This minibinder covers a stretch of loop and a neighbouring strand on a SpoU-type tRNA/rRNA methyltransferase domain protein from Candidatus Dojkabacteria. That surface mixes proline and aromatic rings with exposed backbone and lysines.

Target sequence: MKQLRGTELKRFNKQNSKHNFDILLILENIQYASNVAGIFRTADACGVQEIYLAGSSHTPPFGAKLQKASRSKEKRIPWKYFPNIDKAVKQARHKGYEVVGLELTDESQDIDEFISKNRNYKLAIIVGNEAQGLTNNALNNLDSAIYIPMFGKGASLNVGVSTAVLLYKLILK

Starting binder: MSDDEVEAYLEKAFARAAERAKELAAEDPSLDPFDVLDKLASEAIKQLFDPSGSVDSSHWPIIEKAYDKALERLR

Backbone model:
């Protein structure tokens, strides 16, 4: 067996079926540019439609080091800035998205439960601050909340990692 | 805002951000002026928000041009 590279790799990836989801990512207060840059790369890989950057979230531009982390996807993936989460959610709902938060709450569903019950393919997914998670305003805007179960002793995953886990769980099922 | 208005704003704002980044790094050697520039450039984009339109991904050629000029001020 041999590793696919260059043109062969690109041709192989072109064979992948499109998934049925229309996904909007909303980044609430994602403080570190490295996390935002990584999410842009993941969003491209998952075929995310657009990224909303809300509140204190770091916007592009990214320097050369962070462009490696993003693979320059901030140049190709549509994005828009909103000064607060209420404005971002209002626009997402105007575009017809159901609004879902990635956060552990007293009303949240685990990722598999959500997927088994979900019949909506047009989702706006809100992910929150690296330390504090989603604000109360964001939580009050959610149609539902999803958490990723932890099976070890660690409390949480990095926001970029948890975003990737949720996205691939949705699109590969 | 028109693309010309966005371009004028960003070129001016990113130039000021580069000069401010140099000042802050001179005062505090622990600061990387390139990291400071990136933060200040992001803040400048956020300040241009208005309900009818703002700086977004459609302005990338303008953003990149202004950013490259700002980087030259740091070198």
């Amino acid at each position: 067996m041999k590793q696919l590279r260059g043109t062969e790799l690109k041709r192989f990836n072109k064979q992948n079926s499109k998934h049925n989801f229309d996904i909007l990512l909303i980044l609430e207060n994602i403080q570190y540019a490295s996390n935002v840059a990584g999410i842009f790369r993941t969003a491209d890989a998952c075929g995310v439609q657009e990224i909303y950057l809300a509140g204190s979230s770091h916007t592009p531009p990214f320097g050369a080091k962070l462009q490696k982390a993003s693979r320059s996807k901030e140049k190709r993936i549509p994005w828009k800035y909103f000064p607060n989460i209420d404005k971002a959610v209002k626009q997402a709902r105007h575009k017809g998205y159901e609004v879902v938060g990635l956060e552990l709450t007293d009303e949240s569903q685990d990722i598999d439960e959500f997927i088994s019950k979900n019949r909506n393919y047009k989702l706006a997914i809100i992910v929150g601050n690296e330390a504090q998670g989603l604000t109360n305003n964001a939580l009050n805007n959610l149609d539902s909340a999803i958490y990723i179960p932890m099976f070890g002793k660690g409390a949480s995953l990095n926001v970029g990692v948890s975003t990737a886990v949720l996205l691939y769980k949705l699109i590969l099922k | 805002m028109s693309d010309d208005e966005v371009e004028a704003y960003l070129e001016k704002a990113f130039a000021r951000a580069a000069e401010r980044a140099k000042e802050l790094a001179a005062e505090d050697p622990s600061l990387d002026p390139f990291d400071v520039l990136d933060k200040l450039a992001s803040e400048a984009i956020k300040q241009l928000f208005d309900p009818s339109g703002s700086v977004d991904s459609s302005h990338w050629p303008i953003i990149e041009k202004a950013y490259d000029k700002a980087l030259e001020r740091l070198r």

All structures and binding effects here were computed, not measured. Each variant was built on the running best and compared with it. Mutated residues belong to the binder, and the residues they touch belong to the target.

## Lys46 and Ser57

The first variant had leucine in place of Lys46 and valine in place of Ser57. The lysine had hydrogen-bonded to the backbone of target Ser56 and Ser57, and the binder's serine to that of Trp79. The variant ranked far lower. Its pose was too uncertain to interpret, though neither new side chain can form hydrogen bonds.

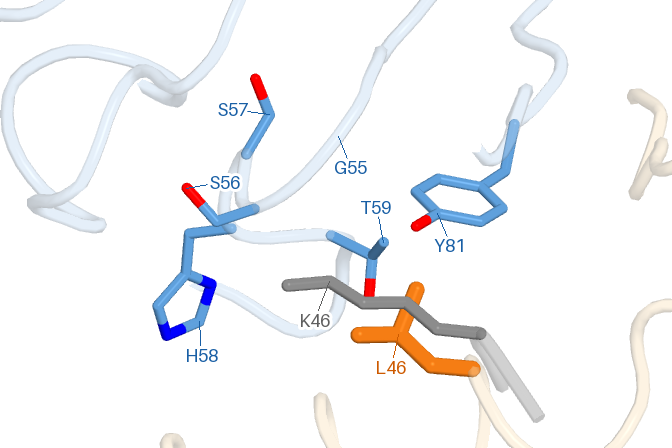
Leucine (orange) in place of Lys46 (gray), with target residues in blue, including Ser56, Ser57 and Tyr81. These views use one predicted model apiece and draw its polar contacts as dashes; the text follows the consensus of the predictions, so the two can differ.

## Ser57 and Glu64

Next came aspartate in place of Ser57, beside Trp79, and methionine in place of Glu64, which had formed a salt bridge with Lys75. The modelled interaction got weaker. Asp57 kept the backbone pairing with Trp79 but lost the side-chain hydrogen bond, while Met64 traded the bridge for contact with Pro61. Either loss could be responsible.

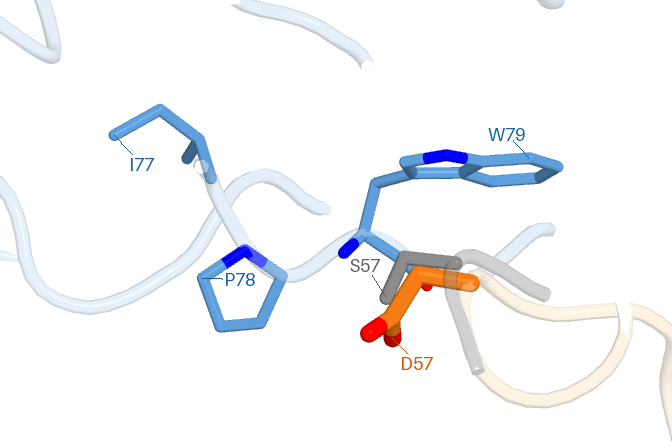
Aspartate in place of Ser57, near target Pro78 and Trp79.

## Lys39 and Ser42

The second helix received glycine in place of Lys39, which had grazed His58, and glutamine in place of Ser42, which had hydrogen-bonded to Thr59. Together they were predicted to impair binding severely. Gln42 still bonded to Thr59, but binder Asp38 let go of Gly63 and binder Ala41 left Pro61. The longer glutamine may have shifted the helix, or glycine loosened it.

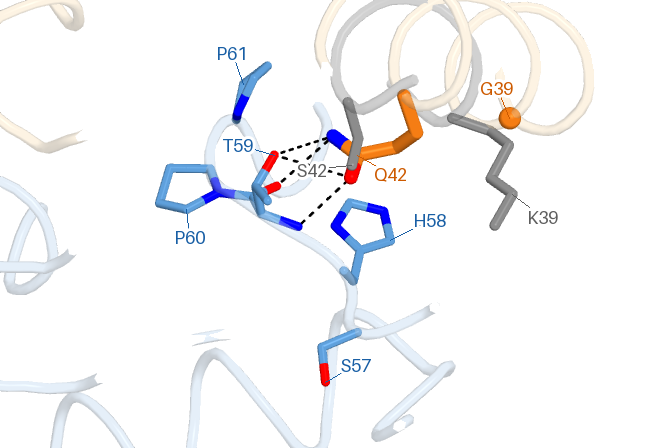
Glutamine in place of Ser42 and glycine in place of Lys39, near target His58 and Thr59.

## Asp38 and Ser57

Arginine in place of Asp38, which had bonded to the Gly63 backbone, accompanied aspartate in place of Ser57 at Trp79. This variant underperformed badly in silico. Arg38 reached Ala33, His58 and Phe62, yet both positions lost side-chain bonds to target backbone, which the extra packing apparently could not offset.

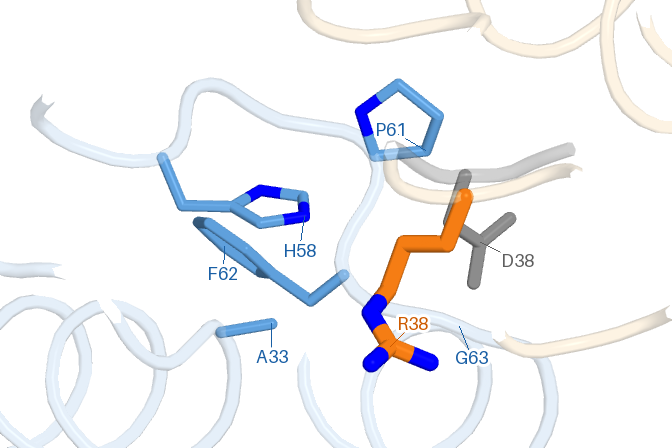
Arginine in place of Asp38, near target His58, Phe62 and Gly63.

## Asp38 and Ile45

This variant put tyrosine in place of Asp38, Gly63's partner, and phenylalanine in place of Ile45, which had brushed Thr59, Pro60 and Pro61. It ranked much lower. No reliable pose emerged, so crowding by the rings is only a guess.

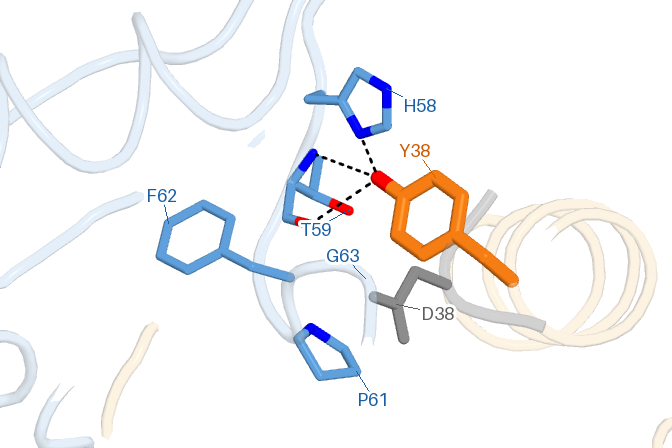
Tyrosine in place of Asp38, near target His58 and Gly63.

## Lys46 and Phe49

Methionine in place of Lys46, a hydrogen-bond donor to the target's serine backbones, came with leucine in place of Phe49, which had rested on Pro83. The modelled interaction weakened sharply. Met46 touched Ser56 and Tyr81 without hydrogen bonding, and Leu49 found no lasting partner. The amine, the ring or both probably mattered.

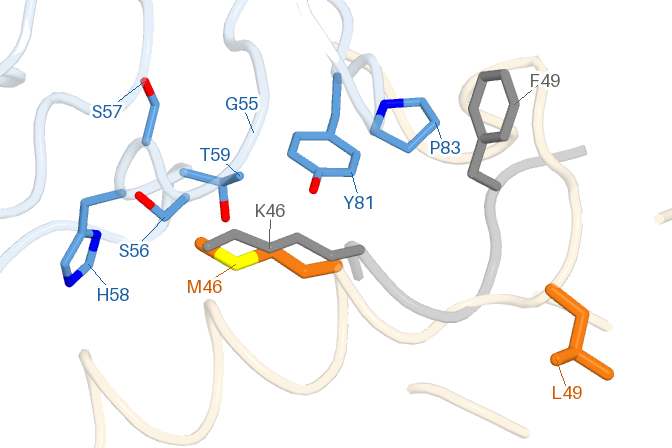
Methionine in place of Lys46 and leucine in place of Phe49, near target Ser56, Tyr81 and Pro83.

## Asp56 and Ser57

Here the binder took tyrosine in place of Asp56, which had bridged to Lys80, and tyrosine in place of Ser57, which had paired with Trp79. The design ranked lower. Both rings only skimmed the strand, suggesting that small polar residues fit its edge better.

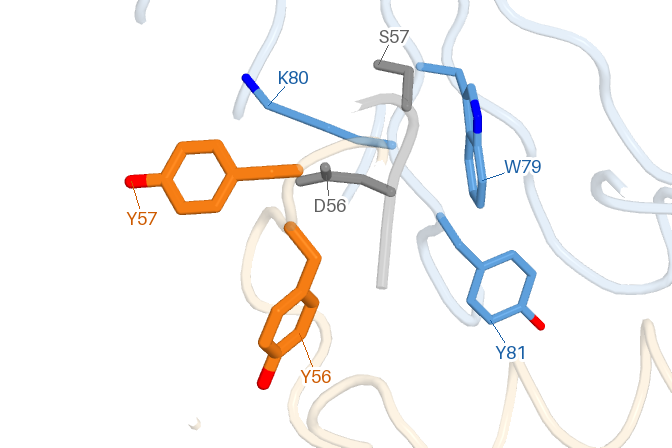
Tyrosines in place of Asp56 and Ser57 near target Trp79 and Lys80, with the old binder laid onto the new pose.

## Asp38 and Tyr67

Glutamate in place of Asp38, at Gly63, was paired with phenylalanine in place of Tyr67, which had lain against Pro61 and Gly63. The modelled interaction got stronger, and this became the running best. Glu38 bonded to the backbone of both Gly63 and Ala64, while Phe67 covered Pro61 and Ala64. Binder Asp32 and Phe34 also engaged Lys65. The longer acid may reach the loop's backbone amides more easily, though neither mutation was tested alone.

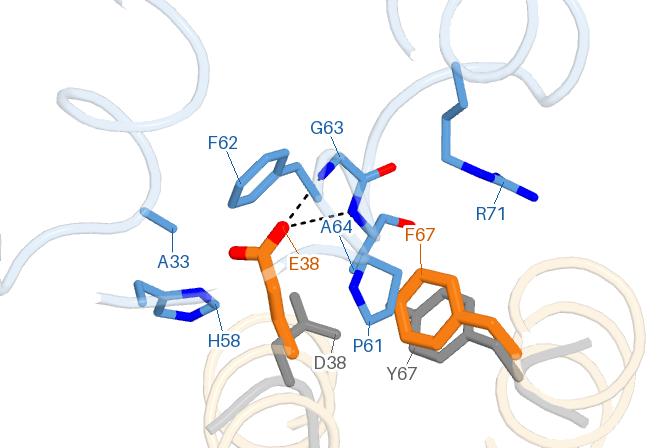
Glutamate in place of Asp38 and phenylalanine in place of Tyr67, near target Pro61, Gly63 and Ala64.

## Ser2 and Ser54

Threonine in place of Ser2 and glutamate in place of Ser54 altered loop residues that had no persistent target contact. The pair was predicted to impair binding. Glu54 gained a salt bridge with Lys80 and Thr2 stayed clear of the target, so the contacts leave the decline unexplained.

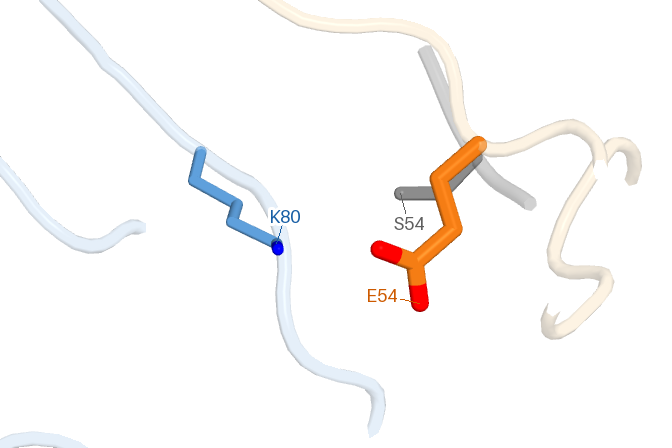
Glutamate in place of Ser54, near target Lys80.

## Phe67 and Leu71

The third helix received serine in place of Phe67 and alanine in place of Leu71. Both old residues had touched Ala64, and the ring also Pro61. The ranking fell steeply. Ser67 kept only Pro61, Ala71 lost contact, and binder Asp68 lost its bridge to Lys68. Smaller side chains probably left the loop poorly covered.

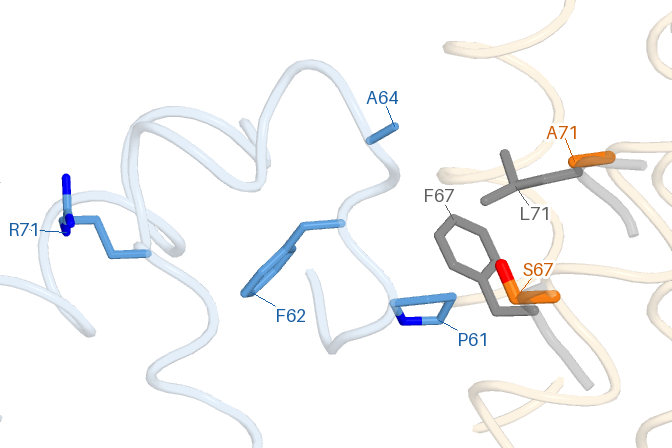
Serine in place of Phe67 and alanine in place of Leu71, near target Pro61 and Ala64.

## Glu38 and Trp60

Aspartate in place of Glu38, which had held Gly63 and Ala64, joined phenylalanine in place of Trp60, then resting on Lys75. The variant underperformed by a wide margin in silico. Asp38 kept those backbone bonds and Phe60 reached Pro60 and Pro61, but binder Ala41, Ile45 and Phe49 lost their packing. The second helix may have settled less snugly.

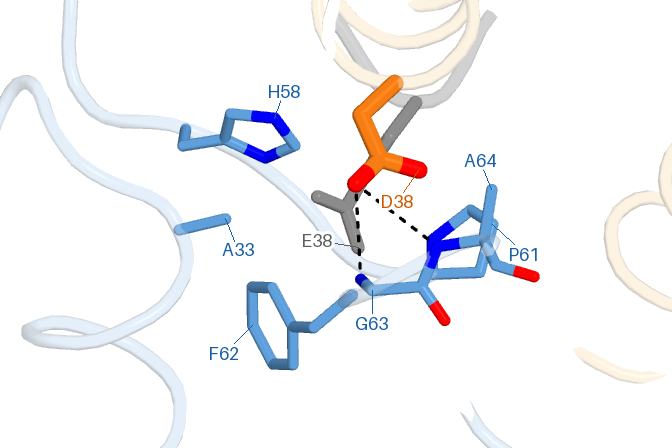
Aspartate in place of Glu38, near target Gly63 and Ala64.

## Asp35 and Ile63

This variant carried leucine in place of Asp35, Lys65's salt-bridge partner, and leucine in place of Ile63, which had touched Pro61 and Trp79. Predicted binding weakened. Leu35 merely leaned on Lys65, and Leu63 kept only Trp79. Binder Ala41 also left Pro61, so isoleucine's branching may suit that spot better.

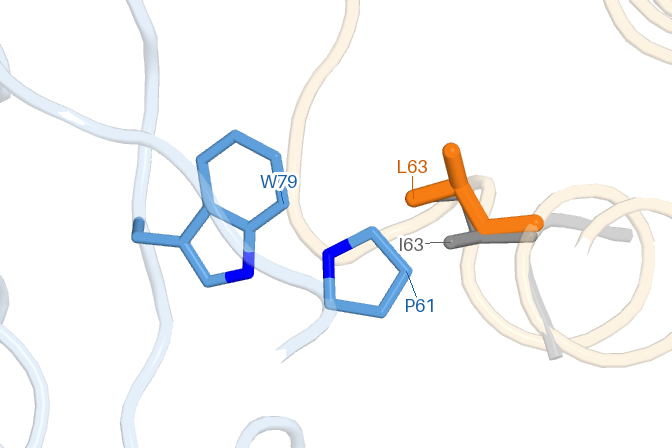
Leucine in place of Ile63, near target Pro61 and Trp79.

## Ile45 and Pro51

The second helix took valine in place of Ile45, which had sat against Thr59, and valine in place of Pro51, which had no regular partner. This design outperformed the running best in silico and replaced it. Val45 kept Thr59 and Val51 stayed off the target, but binder Val55 now touched Trp79 and paired backbones with Tyr81. Trimming position 45 or removing the rigid proline may have let the binder's loop settle against the strand.

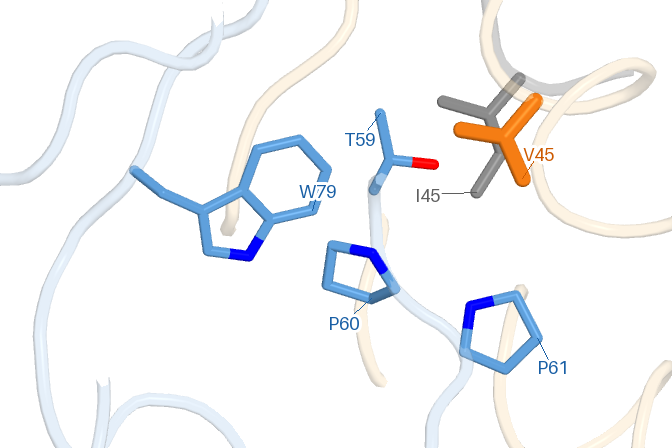
Valine in place of Ile45, near target Thr59 and Pro61.

## Glu38 and Ser42

Aspartate in place of Glu38, which had bonded to Gly63 and Ala64, came with leucine in place of Ser42, Thr59's partner. The variant ranked lower. Asp38 bonded only to Ala64, and Leu42 touched Thr59 without hydrogen bonding. The binder's polar hold on the loop had probably loosened.

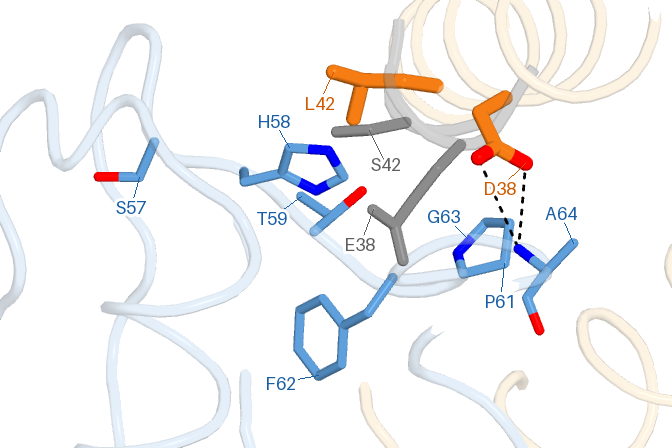
Aspartate in place of Glu38 and leucine in place of Ser42, near target Thr59, Gly63 and Ala64.

## Glu38 and Ser42 again

The same loop-binding positions received threonine in place of Glu38 and glutamine in place of Ser42. The modelled interaction got weaker. Thr38 simply touched Gly63, while Gln42 bonded to His58 and the Pro61 backbone instead of Thr59. Polarity alone seemed insufficient without suitable length and geometry.

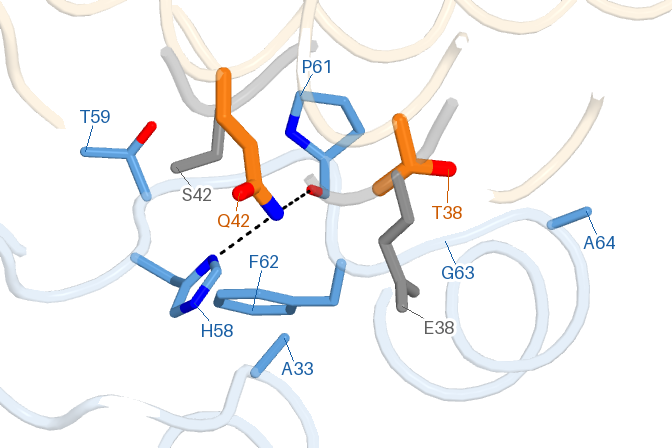
Threonine in place of Glu38 and glutamine in place of Ser42, near target His58, Thr59 and Gly63.

## Asp35 and Phe49

Glycine in place of Asp35, which had bridged to Lys65, accompanied tyrosine in place of Phe49, which had contacted Tyr81 and Pro83. The ranking was essentially unchanged, and the running best stood. Tyr49 kept both contacts, while Gly35 only brushed Ala64. The bridge looked dispensable, unless tyrosine compensated for it.

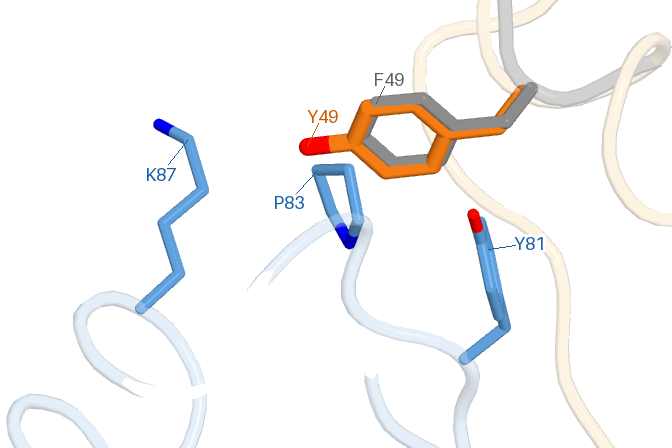
Tyrosine in place of Phe49, near target Tyr81 and Pro83.

## What this target wants

The best design carried Glu38, Val45, Val51 and Phe67. It ranked far higher than the start, with a confidently predicted interface.

Final binder: MSDDEVEAYLEKAFARAAERAKELAAEDPSLDPFDVLEKLASEAVKQLFDVSGSVDSSHWPIIEKAFDKALERLR

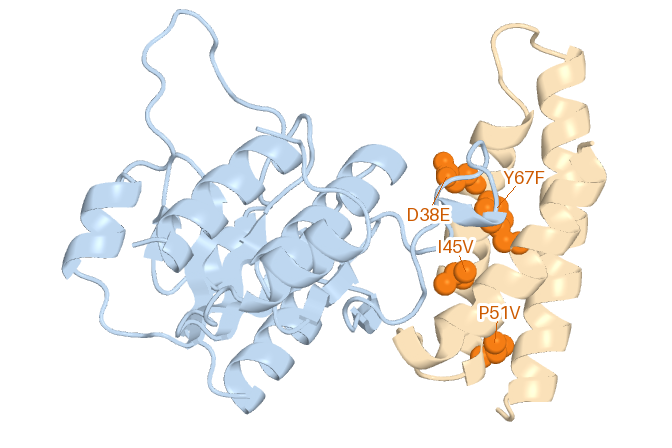
The final complex, with the target pale blue, the binder pale orange and the changed side chains as orange spheres.

Because mutations came in pairs, each position's role is inferred. The predictions favor side chains that hydrogen-bond to target backbone: binder Glu38 at Gly63 and Ala64, Ser42 at Thr59, Lys46 at Ser56 and Ser57, and the binder's own Ser57 at Trp79.

Around these, they favor hydrophobic cover, with binder Ile63 and Phe67 on Pro61, Leu71 on Ala64, Trp60 by Pro60 and Trp79, and an aromatic at binder position 49 on Tyr81 and Pro83. They also favor a compact Val45, together with Val51. They disfavor bulky or purely hydrophobic replacements for the hydrogen-bonding residues, and shrinking the third helix's nonpolar side chains. An added salt bridge alone was no guarantee of better predicted binding.